Designing a nanobody against cellulose biosynthesis protein BcsS

The target is BcsS from Verrucomicrobiota: MKPFPVFLIVLGTACPLLKSEVEEDIPYGIEAVTGLRSAYSYRGFELADSTLDFQLETEVTINNDLSLAAGGWIASELGGQFEEKTGFLELRTTLGDAFTASASIGYHGYSNSVIRSGFDISGTFTWYADTAWNFSTSIAHDCGAGGWHGELASHWYKRLSDDAFLSGKLGISGTEDYYGHSGFGDLNGRLSLTYNVNTMLSVTPFAGWSYELRHRDGNEIHAGVWLEVSF

The starting nanobody, numbered sequentially like the target, is: QLQLVESGGGLVQAGGSLRLSCTASGFTTDMGWFRQGPGKEREFVASISWSGRSTYYADSVKGRFTISRDNAKNTLYLQMNSLKSEDTAVYYCAALREHYYRADIPHQYWGKGTRVTVSS

Predicted structure:
């Protein structure tokens, strides 16, 4: 199914506008992202080569500290048989001036994949340490894997111009009974450059990598581009 | 979507002052002000980091404008002093926010703008 143009139009027109009784009520919106990359990895597993992806997300801001997001992610291998269809629901909150936390539940549906479909329950805690840096820790129970996945990550951001910024991620993961493995998982990262074409549209070329820390196989480097529309 | 609502625009005489506000509907990291004058492209005015400790200003406003934020209120401010006719523009609030699901790229959100007119 290649619904990108139609999907964006339909989702743009189908987004419910929640309005409260007052001007400072609960806002919401839609973000749609599609992209192409030379390889697709997830939690240290290389799932596909050239991959077309699409994500749709809507978020309702409940109050100054709390929001609820829901969405879906689809990934399809070009010239291959891998497919993913994932839906999620995520509660997001701020904690004081410098921290955020989130909790999510999702269902990851995989076809022709080295990993199994299943529910995933996860939580993330993020410390916004200073100007350009934040640091996160996340833990997930992946019912497909039958175990736990955790990650510590550092995130970096630098504005280059009115319309462009650079961002980076470096993460290290660990597992407990995750597809039968316990210990270190991978060292992963991404470097990306976002260009804002206008107030609704951005383009983000990126390069990413994943290095397995316990196995010699599964290392990869990839490049891709995302196109994002926000309504 | 994160909503950004600007206020505080209006008509002011040259040499005067205005204070703009922008209230965000949720958490943001970097925030800033941009402006678009009549017949011109949108331009950067000022930005401030999440902590409030790093500020940046366009050369045209340095020494006259002061950006600040109150994270407890999710509100960004721009104090504009010694206004000039060249400062006449629609001023837009902007904020940066990261998404943490699969397509977790940073995204910049925009307000609808507030008009500032400086009469000479």
């Amino acid at each position: 199914m290649k619904p990108f143009p139609v999907f964006l139009i339909v989702l743009g027109t189908a987004c419910p506008l929640l309005k409260s009784e007052v001007e400072e009520d609960i806002p919401y919106g839609i973000e749609a992202v599609t992209g192409l990359r030379s390889a697709y990895s997830y939690r240290g597993f290389e799932l596909a080569d050239s991959t077309l992806d699409f994500q749709l997300e809507t978020e309702v801001t409940i109050n100054n500290d709390l929001s609820l997001a829901a969405g879906g992610w689809i990934a399809s291998e070009l010239g291959g048989q891998f497919e993913e269809k994932t839906g999620f629901l995520e509660l997001r909150t701020t904690l004081g001036d410098a921290f955020t936390a989130s909790a999510s539940i999702g269902y990851h549906g995989y076809s022709n994949s080295v990993i199994r479909s299943g529910f995933d329950i996860s939580g993330t805690f993020t410390w916004y340490a200073d100007t350009a840096w934040n640091f996160s820790t996340s833990i997930a129970h992946d019912c497909g894997a039958g175990g736990w996945h955790g990650e510590l990550a550092s995130h970096w951001y630098k504005r280059l111009s009115d319309d462009a910024f650079l961002s980076g991620k470096l993460g290290i993961s660990g597992t407990e009974d995750y597809y039968g493995h316990s210990g270190f998982g991978d060292l992963n990262g991404r470097l990306s450059l976002t260009y804002n074409v206008n107030t609704m549209l951005s383009v983000t070329p990126f390069a990413g990598w994943s290095y397995e820390l316990r196995h010699r196989d599964g290392n990869e480097i990839h490049a891709g581009v995302w196109l994002e529309v926000s309504f | 979507q994160l909503q950004l609502v600007e206020s505080g625009g209006g008509l002011v005489q040259a040499g005067g002052s205005l204070r703009l506000s922008c209230t965000a509907s949720g958490f943001t990291t970097d925030m800033g002000w941009f402006r678009q004058g009549p017949g011109k492209e949108r331009e950067f005015v000022a930005s401030i980091s999440w902590s409030g400790r790093s500020t940046y200003y366009a050369d045209s406003v340095k020494g006259r404008f002061t950006i600040s934020r109150d994270n407890a209120k999710n509100t960004l401010y721009l104090q504009m002093n010694s206004l000039k006719s060249e400062d006449t523009a629609v001023y837009y609030c902007a904020a940066l926010r990261e998404h943490y699901y699969r397509a977790d790229i940073p995204h910049q959100y925009w307000g609808k703008g507030t008009r500032v007119t400086v009469s000479s």

Every structure and binding outcome here is computed, not measured.

1. What do p.Trp50Phe and p.Pro106Leu do? The binder's Trp50 rests on target Asp97, Ala98 and Tyr128, and its Pro106 on target Phe165 and Ser167. The pair is predicted to boost binding and is kept. Phe50 adds target Thr100, while Leu106 lies against target Tyr157 and Phe165 and hydrogen-bonds through its backbone to target Thr194. Leucine may suit that aromatic patch, though either mutation could be responsible.

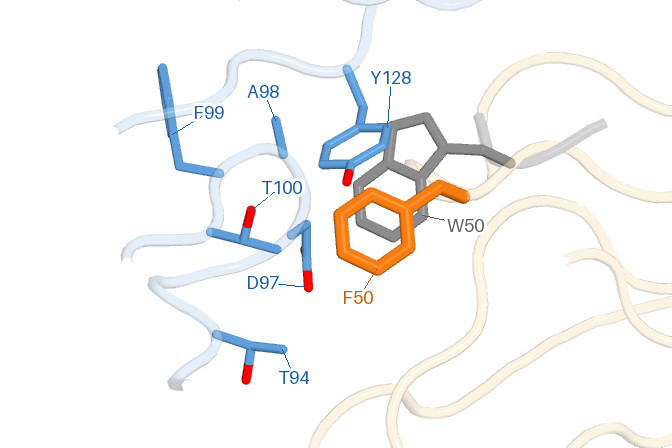
Here p.Trp50Phe sits by target Asp97, Ala98 and Tyr128, with the old side chain gray, the new orange and target residues blue. In every panel, a dashed line is a polar contact in that particular model; the text goes by what most predictions agree on, which may be fewer bonds.

2. How do p.Phe50Pro and p.Tyr101Ile fare? Binder Phe50 covers the target's Ala98 patch, and binder Tyr101 touches target Thr86 and Phe88. The result is a predicted loss against the best design so far. Both replacements merely graze the target, and binder Ala103 leaves target Val33 and Gln55. The rings probably fill space that these smaller residues cannot.

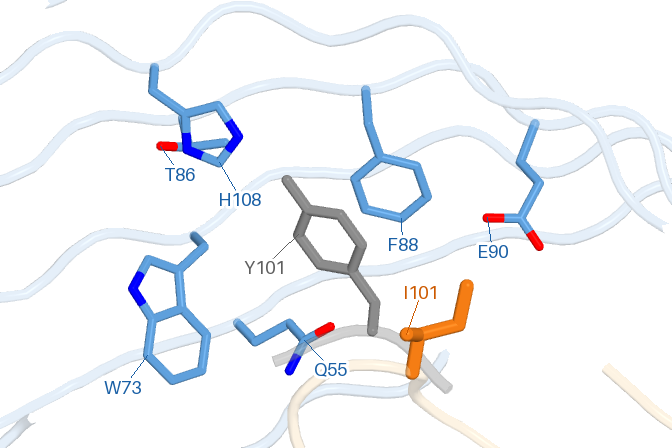
The site of p.Tyr101Ile includes target Thr86, Phe88 and His108.

3. What about p.Phe50Tyr with p.Leu106Tyr? Binder Phe50 touches target Thr100 and Tyr128, and binder Leu106 meets target Tyr157 and Phe165. This mutant is less likely to bind, by the model. Tyr50 hydrogen-bonds to the backbone of target Gly96 but leaves Thr100, and Tyr106 loses target Phe165 and Thr194. The larger, more polar tyrosine may fit poorly at either site.

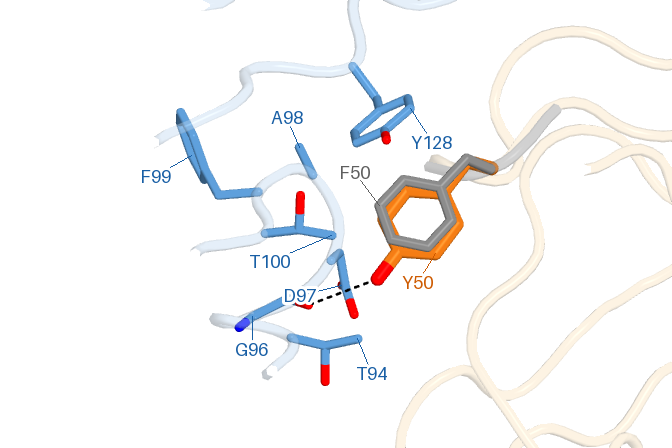
Target Gly96, Thr100 and Tyr128 surround p.Phe50Tyr.

4. What follows from p.Asp30Val and p.Ser54Thr? Binder Asp30 hydrogen-bonds to target Tyr157, and binder Ser54 to the backbone of target Asp130. Together the mutations are predicted to weaken binding. Both new residues settle on target Thr131, and that packing seems a poor trade for the hydrogen bonds.

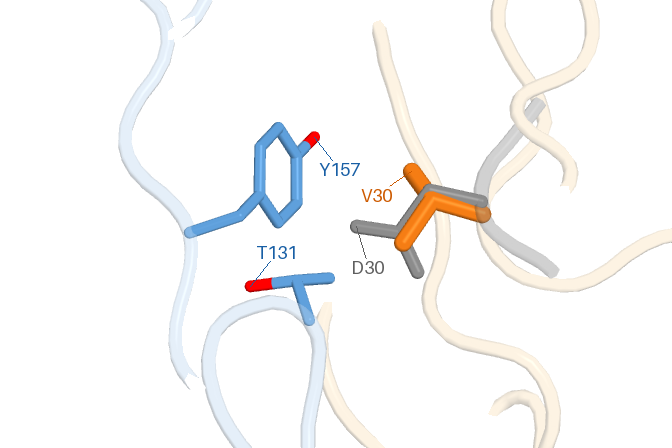
Target Thr131 and Tyr157 are drawn with p.Asp30Val.

5. How does the design respond to p.Leu96Met and p.Arg102Thr? Binder Leu96 touches target Tyr157 and Phe165. Binder Arg102 forms a salt bridge with target Glu84, hydrogen-bonds to Tyr40 and His108, and lies against Tyr42 and Trp73. The predicted loss is large. The pose shifts, with Met96 keeping only target Tyr157 and Thr102 only target Trp73. Losing arginine's network is a plausible cause, though it is not tested alone.

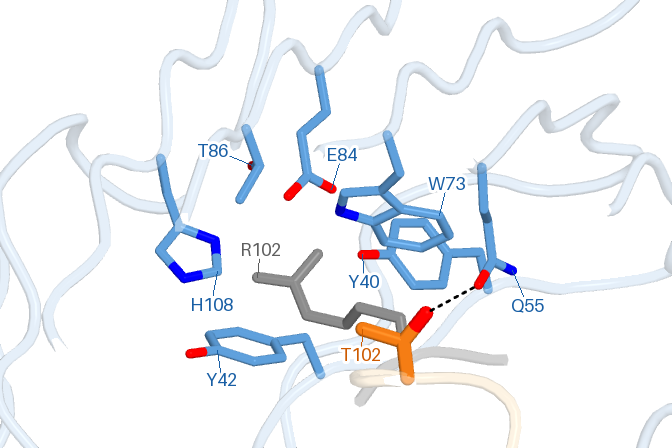
Around p.Arg102Thr lie target Tyr40, Tyr42, Trp73 and Glu84.

6. What happens with p.Phe50Leu and p.His107Pro? Binder Phe50 spans target Asp97, Ala98, Thr100 and Tyr128, while binder His107 hydrogen-bonds to target Ser202 and Glu228. The pair is predicted to diminish binding. Leu50 retains only target Tyr128, and Pro107, unable to donate hydrogen bonds, makes little contact. Either loss could matter.

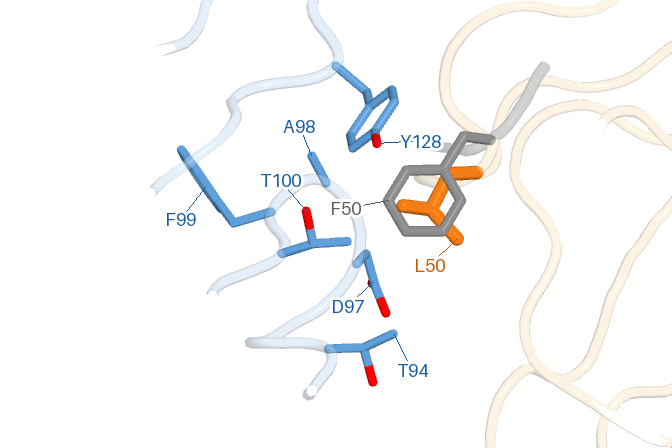
This view shows p.Phe50Leu near target Ala98, Thr100 and Tyr128.

7. Where do p.Ile105Leu and p.Tyr109Met lead? Binder Ile105 touches target Val33 and Trp226, and binder Tyr109 hydrogen-bonds to target Glu31. Predicted binding is about unchanged, so mutant 1 remains the best design so far. Leu105 keeps target Trp226, while Met109 finds no lasting partner. The lost contacts may be dispensable, or offset by new ones elsewhere.

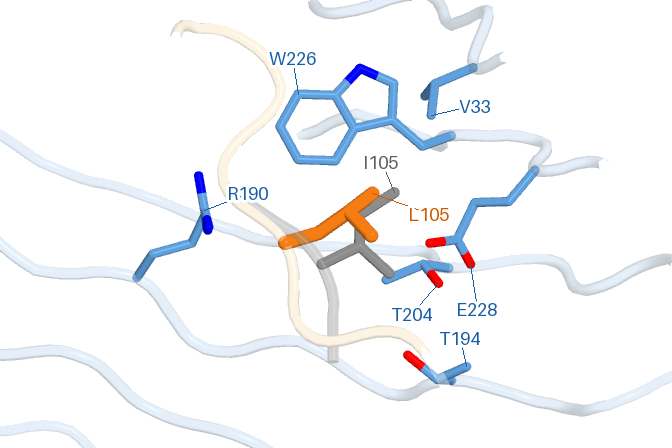
Target Val33 and Trp226 appear beside p.Ile105Leu.

8. What is the effect of p.Tyr100Arg and p.Ile105Glu? Binder Tyr100 only brushes target Tyr128, Asn134 and His155, and binder Ile105 rests on target Val33 and Trp226. There is a predicted gain, and both mutations carry forward. Arg100 lies against target Glu90 and Arg92 and hydrogen-bonds to Tyr128. Glu105 keeps target Trp226 while adding a salt bridge to Arg190 and a hydrogen bond to Ser192. Matching these polar partners probably helps.

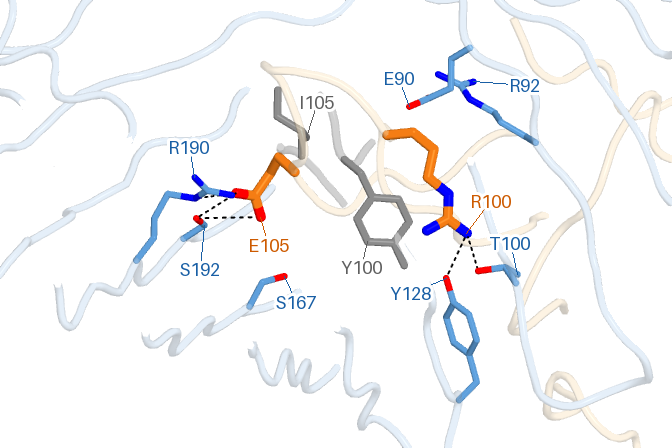
Both p.Tyr100Arg and p.Ile105Glu appear with target Glu90, Tyr128, Arg190 and Ser192.

9. How do p.Phe27Leu and p.Leu106Lys compare? Binder Phe27 touches target Thr94 and Thr100, and binder Leu106 target Tyr157 and Phe165. By the model, this mutant is less likely to bind. Leu27 moves toward target Asp65 and Arg92, Lys106 keeps the same aromatic neighbors, and hydrogen bonds to target Asp130 and Tyr157 disappear elsewhere. An unpaired charge on that aromatic patch may be costly.

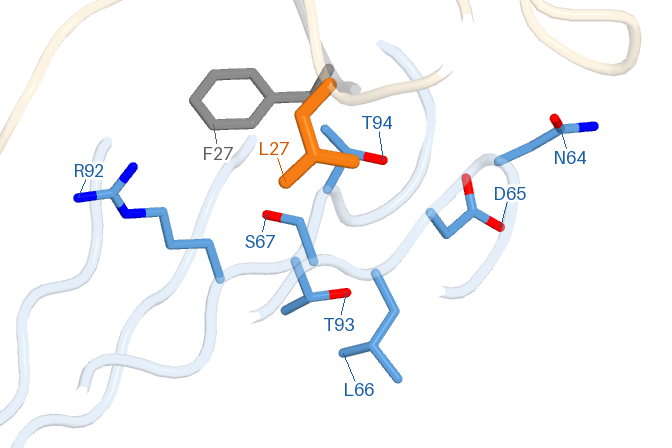
Target Asp65, Arg92 and Thr94 frame p.Phe27Leu.

10. What comes of p.Arg53Leu and p.Arg100Lys? Binder Arg53 leans on target Asp130, and binder Arg100 contacts target Glu90, Arg92 and Tyr128. These mutations are predicted to weaken binding sharply. The model cannot place the nanobody reliably, so no new contacts explain the result.

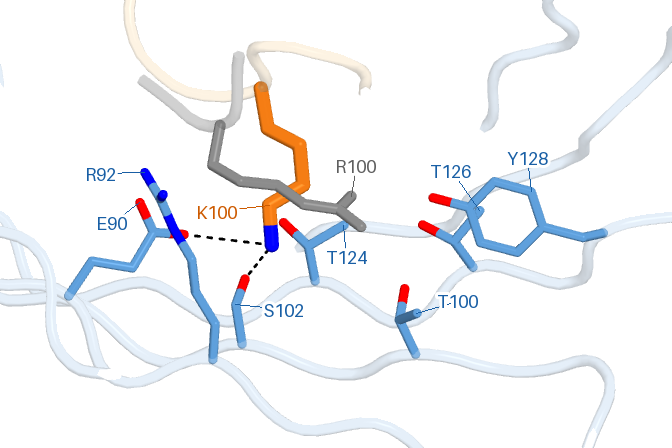
The site of p.Arg100Lys is shown with target Glu90, Arg92 and Tyr128.

11. And p.Ser51Phe with p.Tyr109His? Binder Ser51 hydrogen-bonds to target Asp130, and binder Tyr109 to target Glu31. A large predicted loss follows, with no dependable pose. Since mutant 7 tolerates replacing Tyr109, crowding by Phe51 is a reasonable suspect, but His109 cannot be excluded.

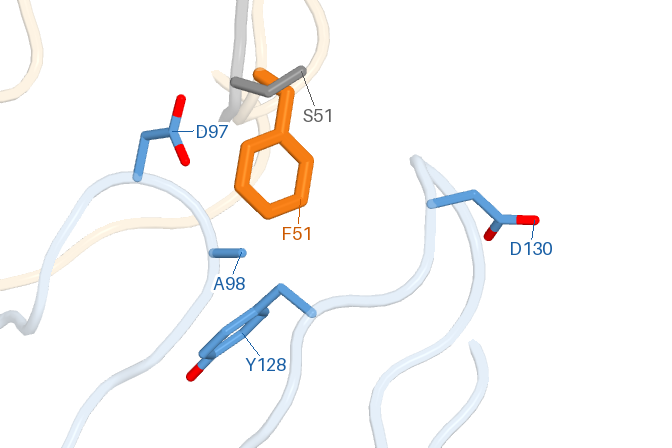
Target Asp97, Tyr128 and Asp130 accompany p.Ser51Phe.

12. What do p.Arg53Phe and p.Asp104Ala bring? Binder Arg53 touches target Asp130, while binder Asp104 forms salt bridges with target Lys169 and Arg190. The pair is predicted to diminish binding greatly. Phe53 has no stable contact, and Ala104 only skims target Arg190 and Trp226. Removing complementary charges at both sites is the likely reason.

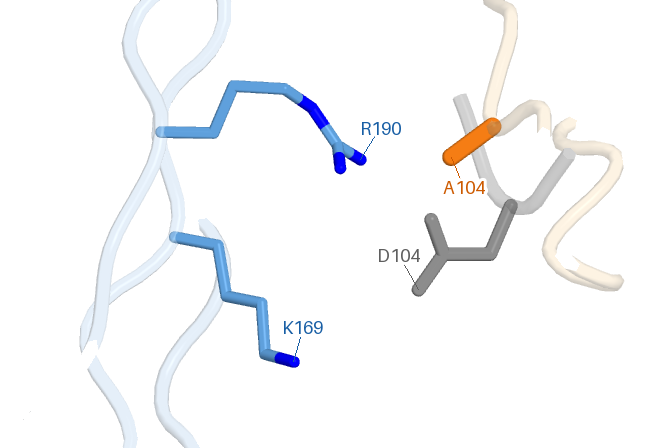
Target Lys169 and Arg190 are drawn beside p.Asp104Ala.

13. What if the same positions take p.Arg53His and p.Asp104Arg? Again, binder Arg53 starts against target Asp130, and binder Asp104 against target Lys169 and Arg190. This is a predicted loss. His53 holds no partner, and Arg104 instead hydrogen-bonds to target Asn134, Ser136 and His155. These bonds apparently cannot replace the salt bridges and the hydrogen bonds that nearby binder serines lose with target Asp130.

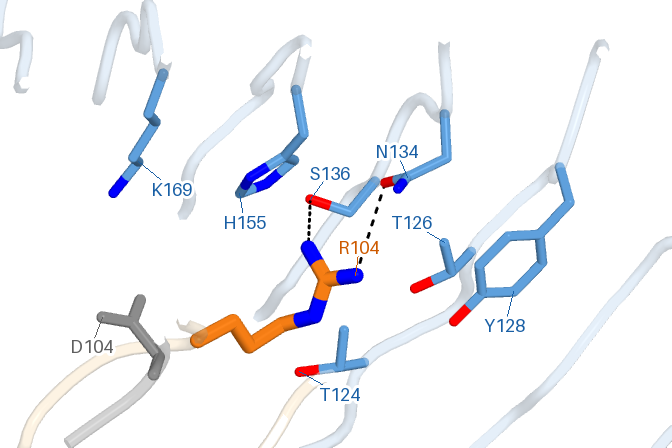
Around p.Asp104Arg are target Asn134, Ser136, His155 and Lys169.

14. How do p.His107Arg and p.Gln108Glu fare? Binder His107 hydrogen-bonds to target Ser202 and Glu228, and binder Gln108 to target Arg159. They are predicted to strengthen binding over mutant 8, and both are kept. Arg107 forms salt bridges with target Glu31 and Glu228. Glu108 pairs with target Arg159, touches Phe165 and hydrogen-bonds to Asn196. Each new charge faces its opposite, which plausibly explains the joint gain.

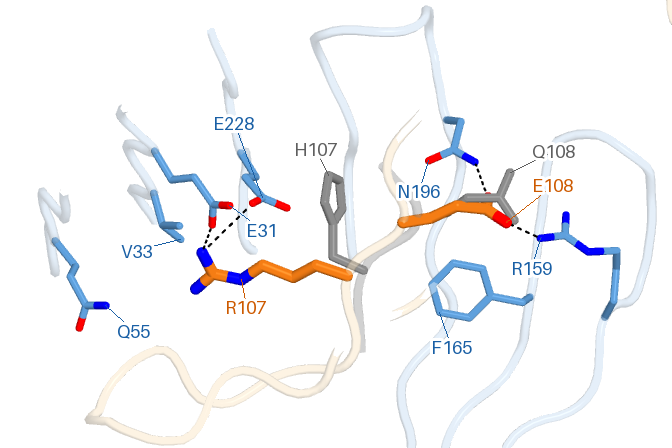
Target Glu31, Arg159, Asn196 and Glu228 surround p.His107Arg and p.Gln108Glu.

15. What about p.Arg100Lys with p.Tyr101Val? Binder Arg100 now only grazes the target, while binder Tyr101 touches target Phe88 and Ser104 and hydrogen-bonds to His108. The mutant is less likely to bind, by the model. Lys100 gains a salt bridge to target Glu90, but Val101 shifts to target Val33, Gln55 and Glu57. As in mutant 2, losing the tyrosine ring may be the cost.

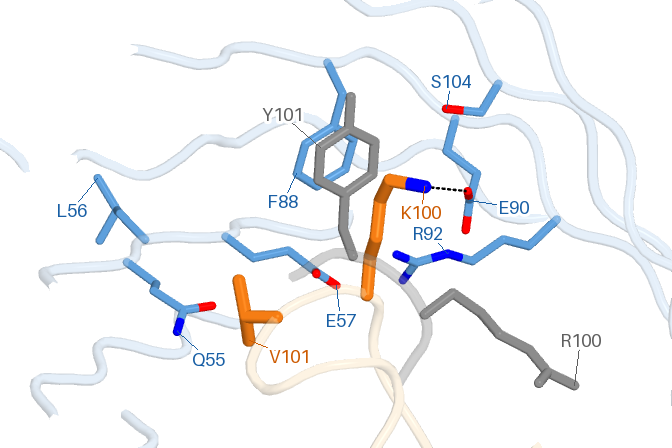
With the old binder laid onto the new pose, p.Arg100Lys and p.Tyr101Val appear near target Glu57, Phe88 and Glu90.

16. What results from p.Tyr101Leu and p.Arg102Tyr? Binder Tyr101 engages target Phe88 and His108, and binder Arg102 holds target Glu84 and the surrounding aromatic residues. The outcome is a large predicted loss. Leu101 keeps only target Phe88, and Tyr102 moves to target Val33 and Gln55, which binder Ala103 loses. Both mutants lacking Arg102 fall steeply, suggesting that it anchors this loop.

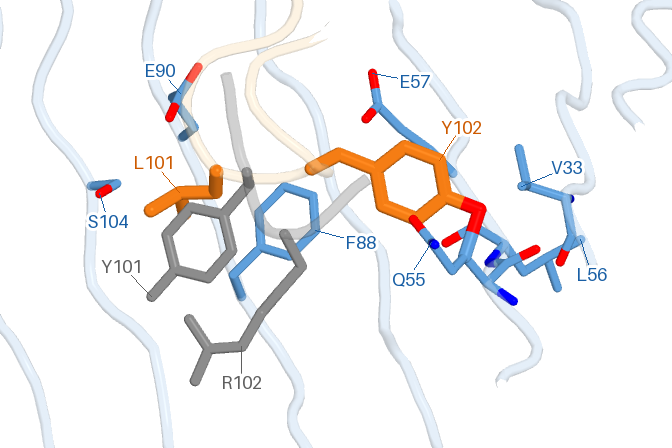
Target Val33, Gln55 and Phe88 are shown with p.Tyr101Leu and p.Arg102Tyr.

The best design overall is mutant 14, a large predicted gain over the start. It carries p.Trp50Phe, p.Tyr100Arg, p.Ile105Glu, p.Pro106Leu, p.His107Arg and p.Gln108Glu.

Its sequence is: QLQLVESGGGLVQAGGSLRLSCTASGFTTDMGWFRQGPGKEREFVASISFSGRSTYYADSVKGRFTISRDNAKNTLYLQMNSLKSEDTAVYYCAALREHRYRADELREYWGKGTRVTVSS

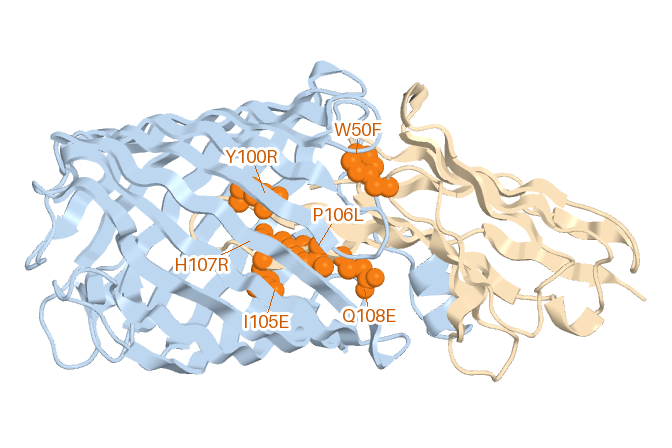
The final complex shows the target in pale blue and the binder in pale orange, with side chains that differ from the start as orange spheres.

The predictions favor a binder whose long third loop matches the target's charges: Arg102 at target Glu84 and its aromatic neighbors, acidic residues at 104 and 105 facing target Arg190, Arg107 by target Glu31 and Glu228, and Glu108 at target Arg159. For packing, they favor binder Tyr101 on target Phe88, a plain aromatic ring at 50 by target Ala98 and Tyr128, and leucine at 106 on target Tyr157 and Phe165. They also favor keeping binder Asp30 for target Tyr157, and binder Ser51, Arg53 and Ser54 near target Asp130.

They disfavor removing matched charges, shrinking binder Tyr101, and trading hydrogen-bonding residues for nonpolar ones around target Asp130. Because the mutations all come in pairs, each single-position preference remains an inference.